Side-chain swaps in a nanobody against an RsbRD N-terminal domain

The target was the RsbT co-antagonist protein RsbRD N-terminal domain-containing protein from a Deltaproteobacteria bacterium.

Target sequence: MEDLVINELTAIKTMVIRWKEAYLRDAPLDGGGEFLVEEFREEVTSYVVPYVRRLFENKYLNEAEVSDFLGSCYLQVEELQNALEELEHSWLRIVDKG

Starting nanobody, numbered sequentially along the chain: QVQLVESGGGVVQPGRSLRLSCAASGSVSTISVMGWYRQAPGKQRELVASIRIGGGKTNYADSVKGRFTISRDNSKNTMYLQMNSLKPEDTAVYYCYARSIDTSDIARSTPELYWGQGTQVTVSS

Folding the sequences together gives this model.
């Protein structure tokens, strides 16, 4: 894998992580996180997957490298889901005290 | 920056209809999804309907399927929620929602979530 390609993939992965963090920062605490997770999943599918598949089609990546990279991006979606579920659970506990 | 302005809420009798509007202004070309959430007193905020910009894919909560229709006028950057056969259970504050991503420089993009201030819908006899 060429250094230019490694740099491009690193930038995309950093972006996906930043997207996850933006969702975490801006999500309402009072519910609705499940649909934000599905929107994030669709964004990875819509914006990241076509770029990585083009790299594969142009022989910059092999099939295993594509699978590994996309898997790491979708893992961020699962991390968002887990984090939002935890925040919403904690919010319910705080509101119940009042 | 995107601003969302809701309108169309009010008080109606059960079985009647309302249409909510959400006008988007500012950096509207970066909007990728718009939708409606609602929150009844003492309940969690929940999705009502959403629409993906560009493909028109829609999603609805089960409780409103067949009664509510989400649509968008791309030329006016305005989203609509047609609410038919309203029930007392539909009483809530309805929030417009938008998601933006600047696709011209996707690797440097920071996604933004925008919420309207809400419009009250009350279904009561």
């Amino acid at each position: 894998m060429e250094d230019l390609v490694i740099n491009e993939l690193t930038a995309i992965k950093t972006m996906v992580i930043r997207w996850k963090e933006a969702y975490l920062r801006d999500a309402p605490l009072d519910g609705g996180g499940e649909f934000l997770v599905e929107e994030f999943r669709e964004e990875v599918t819509s914006y990241v997957v076509p770029y990585v598949r083009r790299l594969f089609e142009n022989k910059y990546l092999n099939e295993a490298e594509v699978s590994d990279f996309l898997g790491s991006c979708y893992l961020q979606v699962e991390e968002l889901q887990n984090a939002l579920e935890e925040l919403e659970h904690s919010w319910l506990r705080i509101v119940d005290k009042g | 920056q995107v601003q969302l302005v809701e309108s169309g809420g009010g008080v109606v009798q059960p079985g009647r209809s309302l249409r909510l509007s959400c006008a988007a202004s500012g950096s509207v070309s970066t909007i990728s999804v718009m939708g409606w959430y609602r929150q009844a007193p003492g309940k969690q905020r929940e999705l009502v309907a959403s629409i993906r910009i560009g493909g028109g894919k829609t999603n609805y909560a089960d409780s409103v399927k067949g009664r509510f229709t989400i649509s968008r006028d791309n030329s006016k950057n305005t989203m609509y929620l047609q609410m038919n056969s309203l029930k007392p259970e539909d009483t809530a504050v309805y929030y417009c929602y938008a998601r933006s991503i600047d696709t011209s420089d996707i690797a440097r993009s920071t996604p933004e979530l925008y919420w309207g201030q809400g419009t009250q819908v009350t279904v009561s006899s």

All structures here were modeled, so read every effect on binding as a prediction, not a measurement.

Mutant 1. Under the swap of tyrosine 97 to leucine in CDR3, predicted affinity held steady. Tyr97 had only grazed target Glu39, and leucine similarly grazed target Phe35, so little seemed to be at stake. The starting nanobody remained the reference, the design to beat.

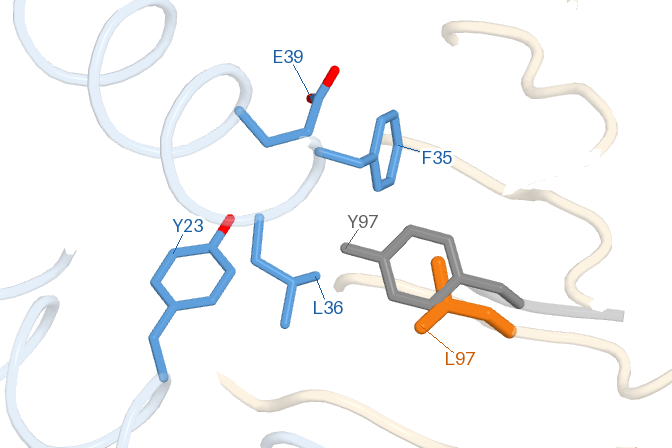
Tyrosine 97 to leucine, with the old side chain gray, the new one orange, and target Tyr23, Phe35, Leu36 and Glu39 blue. Each close-up shows one of several predicted models, with close polar atoms joined by dashes; the description keeps to bonds found in a majority of the models.

Mutant 2. Honestly, swapping leucine 113 to phenylalanine in CDR3 looked like a wash in the model. The ring kept leucine's contacts with target Tyr23 and Asp26 and traded Leu36 for Ala22. One hydrophobic side chain apparently served as well as the other, and Leu113 stayed.

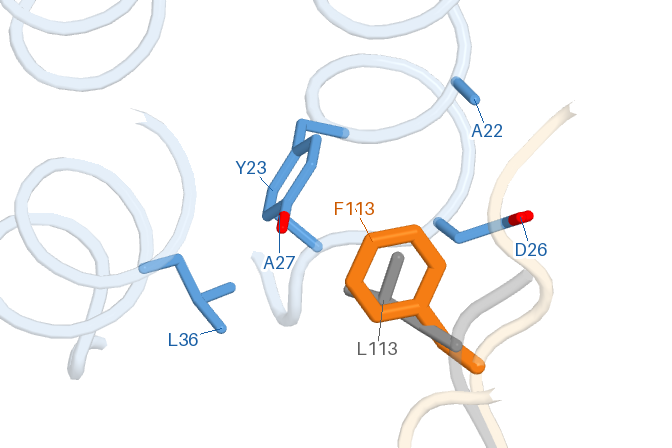
Leucine 113 to phenylalanine, near target Ala22, Tyr23, Asp26 and Leu36.

Mutant 3. With tyrosine 97 changed to asparagine, predicted affinity fell. Asparagine made no lasting target contact, and framework Tyr37 lost its packing and hydrogen bond to target Gly32. Since leucine had been tolerated, position 97 may have needed hydrophobic bulk to support its neighbors. Tyr97 stayed.

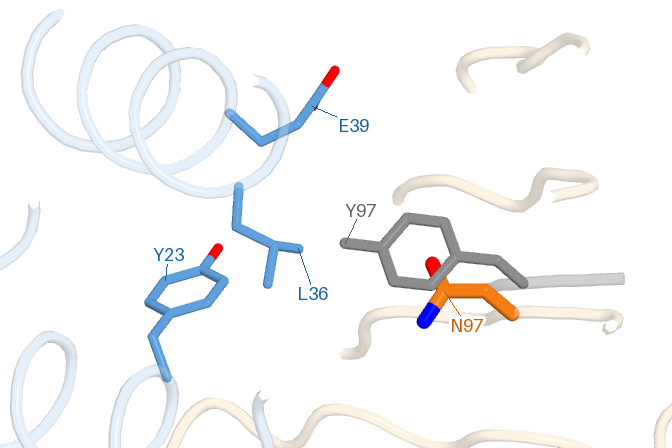
Tyrosine 97 to asparagine, near target Tyr23, Leu36 and Glu39.

Mutant 4. Under asparagine 59 to tyrosine in CDR2 and serine 109 to leucine in CDR3, predicted affinity dropped sharply, and the model could not place the binder reliably. Asn59 had brushed target Phe35, while Ser109 had hydrogen-bonded to target Trp19 and, through its backbone, Arg18. Either larger side chain might have crowded the interface, and neither was kept.

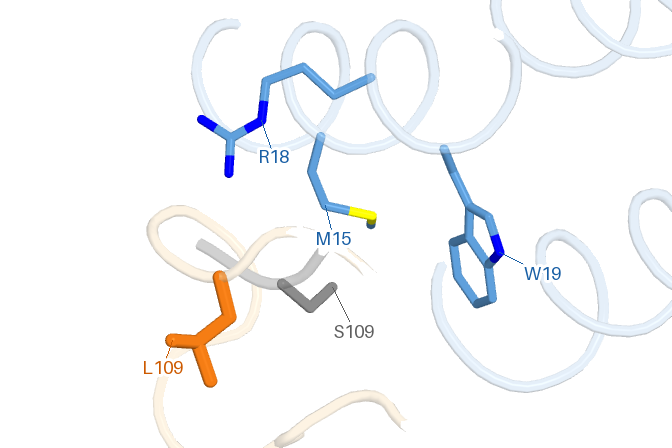
Serine 109 to leucine, near target Met15, Arg18 and Trp19.

Mutant 5. Swapping arginine 52 to isoleucine in CDR2 and serine 109 to aspartate looked like an improvement in the model. Isoleucine still lay against target Glu42, without arginine's salt bridge, while Asp109 lost serine's hydrogen bonds and only skimmed target Arg18.

The binder shifted, giving up framework hydrogen bonds to target Asp30 and Gly32. In exchange, CDR1 Ser32 hydrogen-bonded to target Glu43 and Tyr47, which may have been the better grip. This double mutant became the reference.

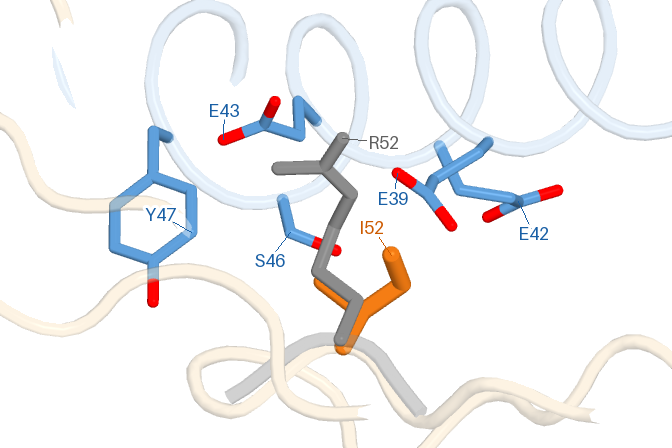
Arginine 52 to isoleucine, near target Glu42, Glu43 and Tyr47, with the old binder laid onto the new pose.

Mutant 6. With serine 32 to arginine in CDR1 and alanine 107 to proline in CDR3, predicted affinity declined. Arg32 rested against target Glu43 but made neither of serine's hydrogen bonds. Pro107 lost alanine's backbone hydrogen bond to target Arg18 and hardly reached Ala11. The pose moved, and either loss could have mattered. Both swaps were dropped.

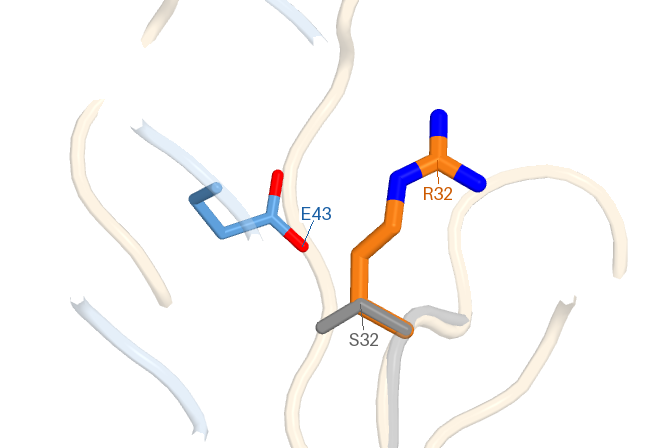
Serine 32 to arginine, near target Glu43, with the old binder laid onto the new pose.

Mutant 7. Under asparagine 59 to glycine, predicted affinity went down steeply, and no dependable pose emerged. In the reference, Asn59 lay against target Phe35. Glycine removed that side chain and may also have loosened the backbone. The swap was discarded.

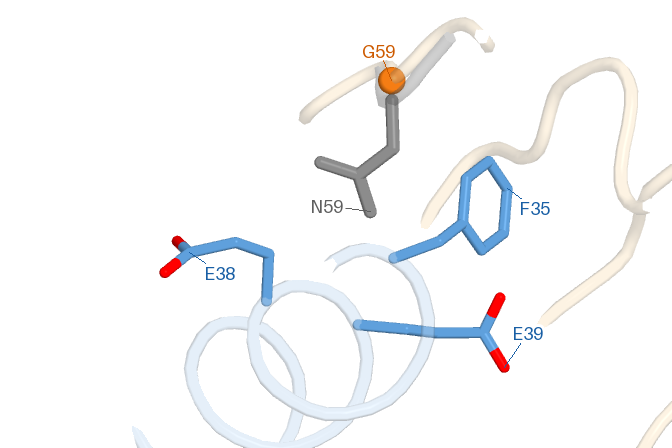
Asparagine 59 to glycine, laid onto the earlier pose beside target Phe35, Glu38 and Glu39.

Mutant 8. Honestly, returning isoleucine 52 to arginine looked like a step backward in the model. Arginine only brushed target Glu39 and Glu42, forming no salt bridge. The binder shifted, regaining framework contacts with target Asp30 and Gly32 but losing Ser32's hold on target Glu43 and Tyr47. This single swap isolated the benefit of Ile52, which stayed: its compact shape probably allowed CDR1 to engage.

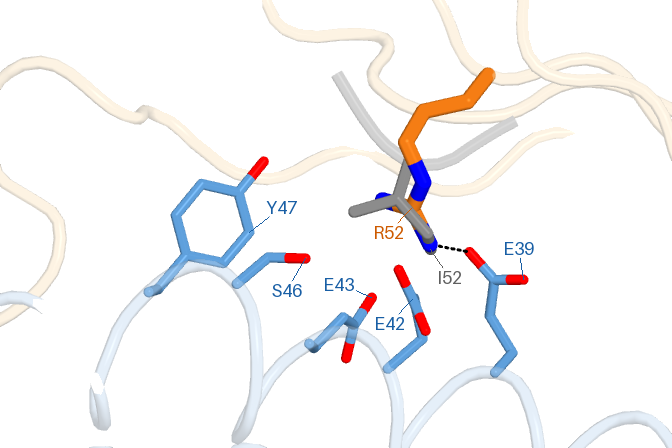
Isoleucine 52 to arginine, near target Glu39, Glu42, Glu43 and Tyr47.

Mutant 9. With serine 50 to threonine in CDR2 and arginine 99 to aspartate in CDR3, predicted affinity plunged, leaving no trustworthy pose. Ser50 had touched target Phe35 and hydrogen-bonded to Glu39. Arg99 had lain against target Tyr23 and formed salt bridges with Asp26 and Glu39. Charge reversal beside those acids was the likelier culprit, though threonine was not tested alone. Neither swap was kept.

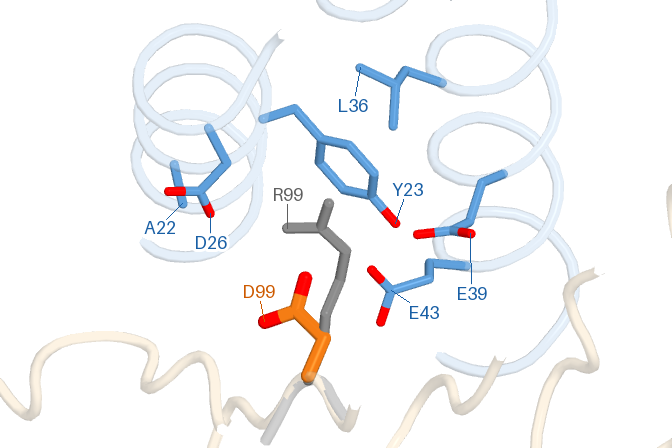
Arginine 99 to aspartate, laid onto the earlier pose beside target Tyr23, Asp26 and Glu39.

Mutant 10. Under isoleucine 52 to leucine and isoleucine 53 to leucine in CDR2, predicted affinity fell heavily, and the binder's placement became uncertain. Ile52 had leaned on target Glu42, and Ile53 had scarcely met target Tyr47. Those contacts did not explain so large a loss, though isoleucine's branching near the backbone may have shaped the loop. Both isoleucines stayed.

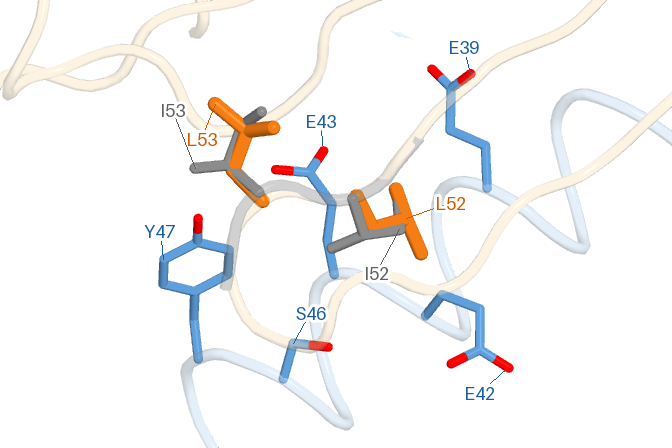
Isoleucines 52 and 53 to leucine, laid onto the earlier pose beside target Glu42 and Tyr47.

Mutant 11. Swapping glycine 55 to aspartate and asparagine 59 to histidine, both in CDR2, looked like a gain in the model. His59 kept the contact with target Phe35, added Glu38 and Glu39, and hydrogen-bonded to the Glu38 backbone. Where glycine had grazed target Ser46, Asp55 pressed against both Ser46 and Glu42, despite sharing the latter's charge.

The wider contact plausibly outweighed that repulsion and the loss of backbone hydrogen bonds from binder Ser32 and Gly54 to target Tyr47. Neither swap could be credited alone, and both entered the reference.

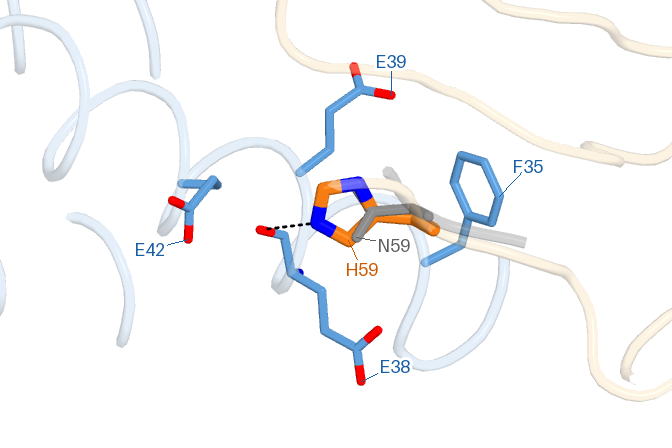
Asparagine 59 to histidine, near target Phe35, Glu38, Glu39 and Glu42.

Mutant 12. With alanine 107 to valine and leucine 113 to tyrosine, predicted affinity fell. Neither alanine nor valine at 107 held a steady target contact. Tyr113 kept leucine's contact with target Asp26, added Tyr23 and hydrogen-bonded to Glu39. However, framework Arg45 lost its hydrogen bond to the target Asp26 backbone, and Leu47 left target Pro28. Local gains may have been paid for elsewhere, and the reference stood.

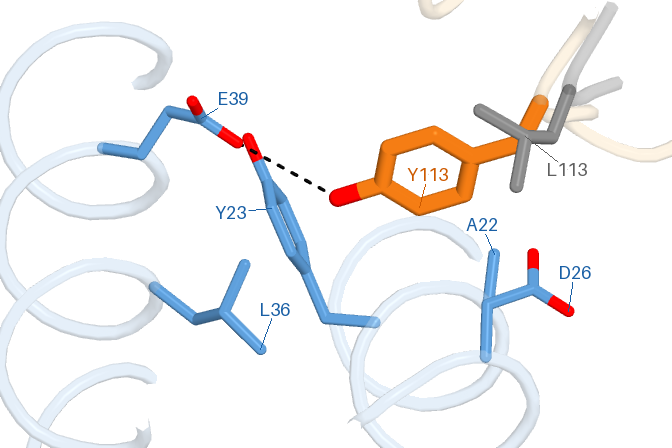
Leucine 113 to tyrosine, near target Tyr23, Asp26 and Glu39.

Mutant 13. Under aspartate 55 to arginine and tyrosine 97 to serine, predicted affinity dropped sharply, with no reliable pose. Arginine might have been expected to suit target Glu42 better than aspartate. But serine removed the bulk at 97, along with the hydrogen bond Tyr97 now made to target Glu39. That echoed mutant 3, though the blame could not be divided. Both swaps were rejected.

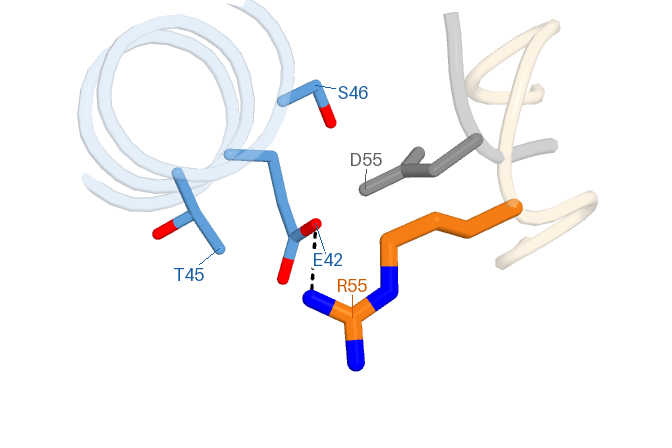
Aspartate 55 to arginine, near target Glu42, Thr45 and Ser46.

Mutant 14. Honestly, returning aspartate 109 to serine looked like an improvement in the model. Aspartate had only skimmed target Arg18, and serine only skimmed Met15, so the benefit seemed indirect. Binder Ser32 and Gly54 recovered their backbone hydrogen bonds to target Tyr47, and Arg99 gained a hydrogen bond to target Tyr23. This mutant became the reference, and it suggested that Asp109 had merely ridden along with Ile52.

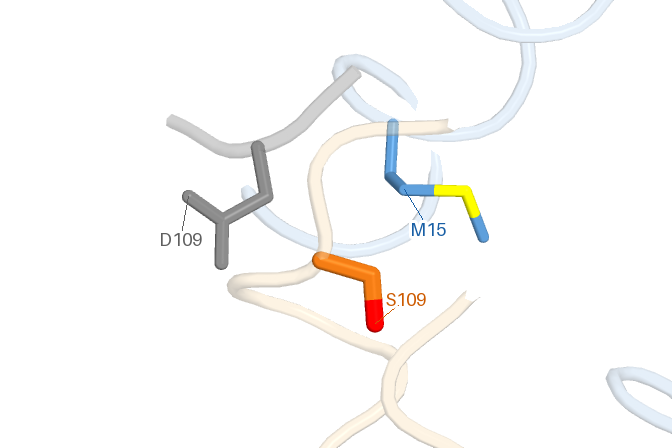
Aspartate 109 to serine, near target Met15, with the old binder laid onto the new pose.

Mutant 15. With glycine 54 changed to leucine in CDR2, predicted affinity stayed about where it was. Leucine preserved the backbone hydrogen bond to target Tyr47 and added packing against Ser46 and Tyr47. There was apparently room for a side chain but no clear reward, so Gly54 stayed.

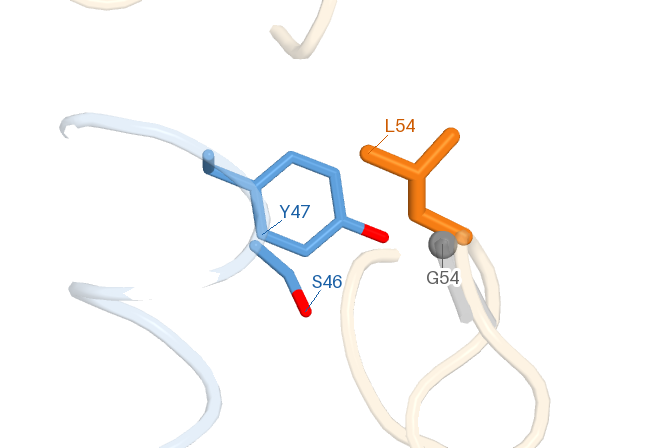
Glycine 54 to leucine, near target Ser46 and Tyr47.

Mutant 16. Under isoleucine 52 to tyrosine and threonine 103 to histidine in CDR3, predicted affinity went far down. The new side chains kept the old contacts, with target Glu42 and Tyr47 respectively, and both hydrogen-bonded to target Glu43. Meanwhile binder Ser32 lost its hold on target Tyr47, and Val33 lost target Glu43. One or both rings may have displaced CDR1, and neither was kept.

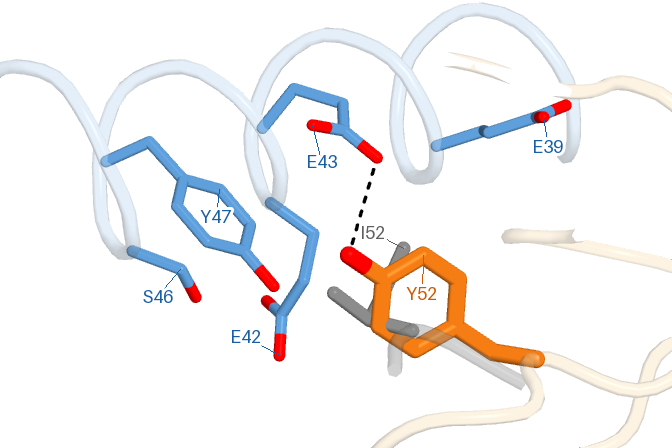
Isoleucine 52 to tyrosine, near target Glu42, Glu43 and Tyr47.

The best design was mutant 14, which differed from the start by Ile52, Asp55 and His59. It was predicted to bind far better, with a confidently modeled interface.

Final sequence: QVQLVESGGGVVQPGRSLRLSCAASGSVSTISVMGWYRQAPGKQRELVASIIIGDGKTHYADSVKGRFTISRDNSKNTMYLQMNSLKPEDTAVYYCYARSIDTSDIARSTPELYWGQGTQVTVSS

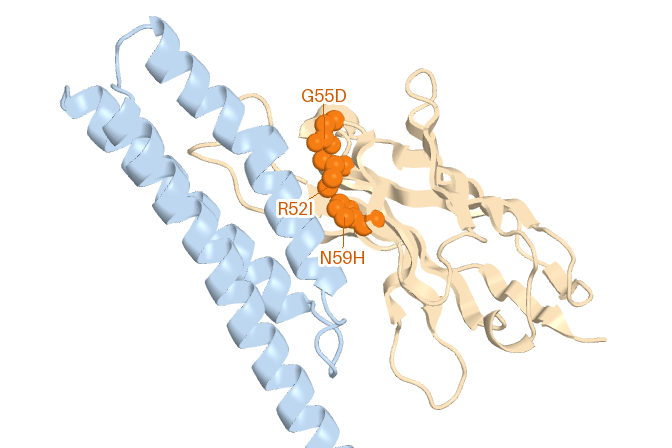
The final complex, with the target pale blue, the binder pale orange, and side chains that differ from the start as orange spheres.

Against the target's acidic helix, the predictions favored a good fit over simply adding positive charge. They favored isoleucine at binder position 52 against target Glu42, and a small polar Ser32 holding target Glu43 and Tyr47. His59, lying across target Phe35 and Glu38, was favored together with Asp55. The best model also kept Ser50, a bulky Tyr97 and a positive Arg99 bonded to target Glu39, with a small neutral serine at 109. Binder Ile101, Ile106 and Pro111, never swapped, supplied hydrophobic cover for target Met15, Trp19 and Tyr47.

The predictions argued against arginine at 52, glycine at 59, aspartate at 109 and small polar residues at 97. Aspartate at 99 and rings at 52 and 103 were also suspect, though tested only in paired swaps. Extra bulk at 54 or 113 brought no clear gain, and new contacts did not pay when CDR1 lost its grip.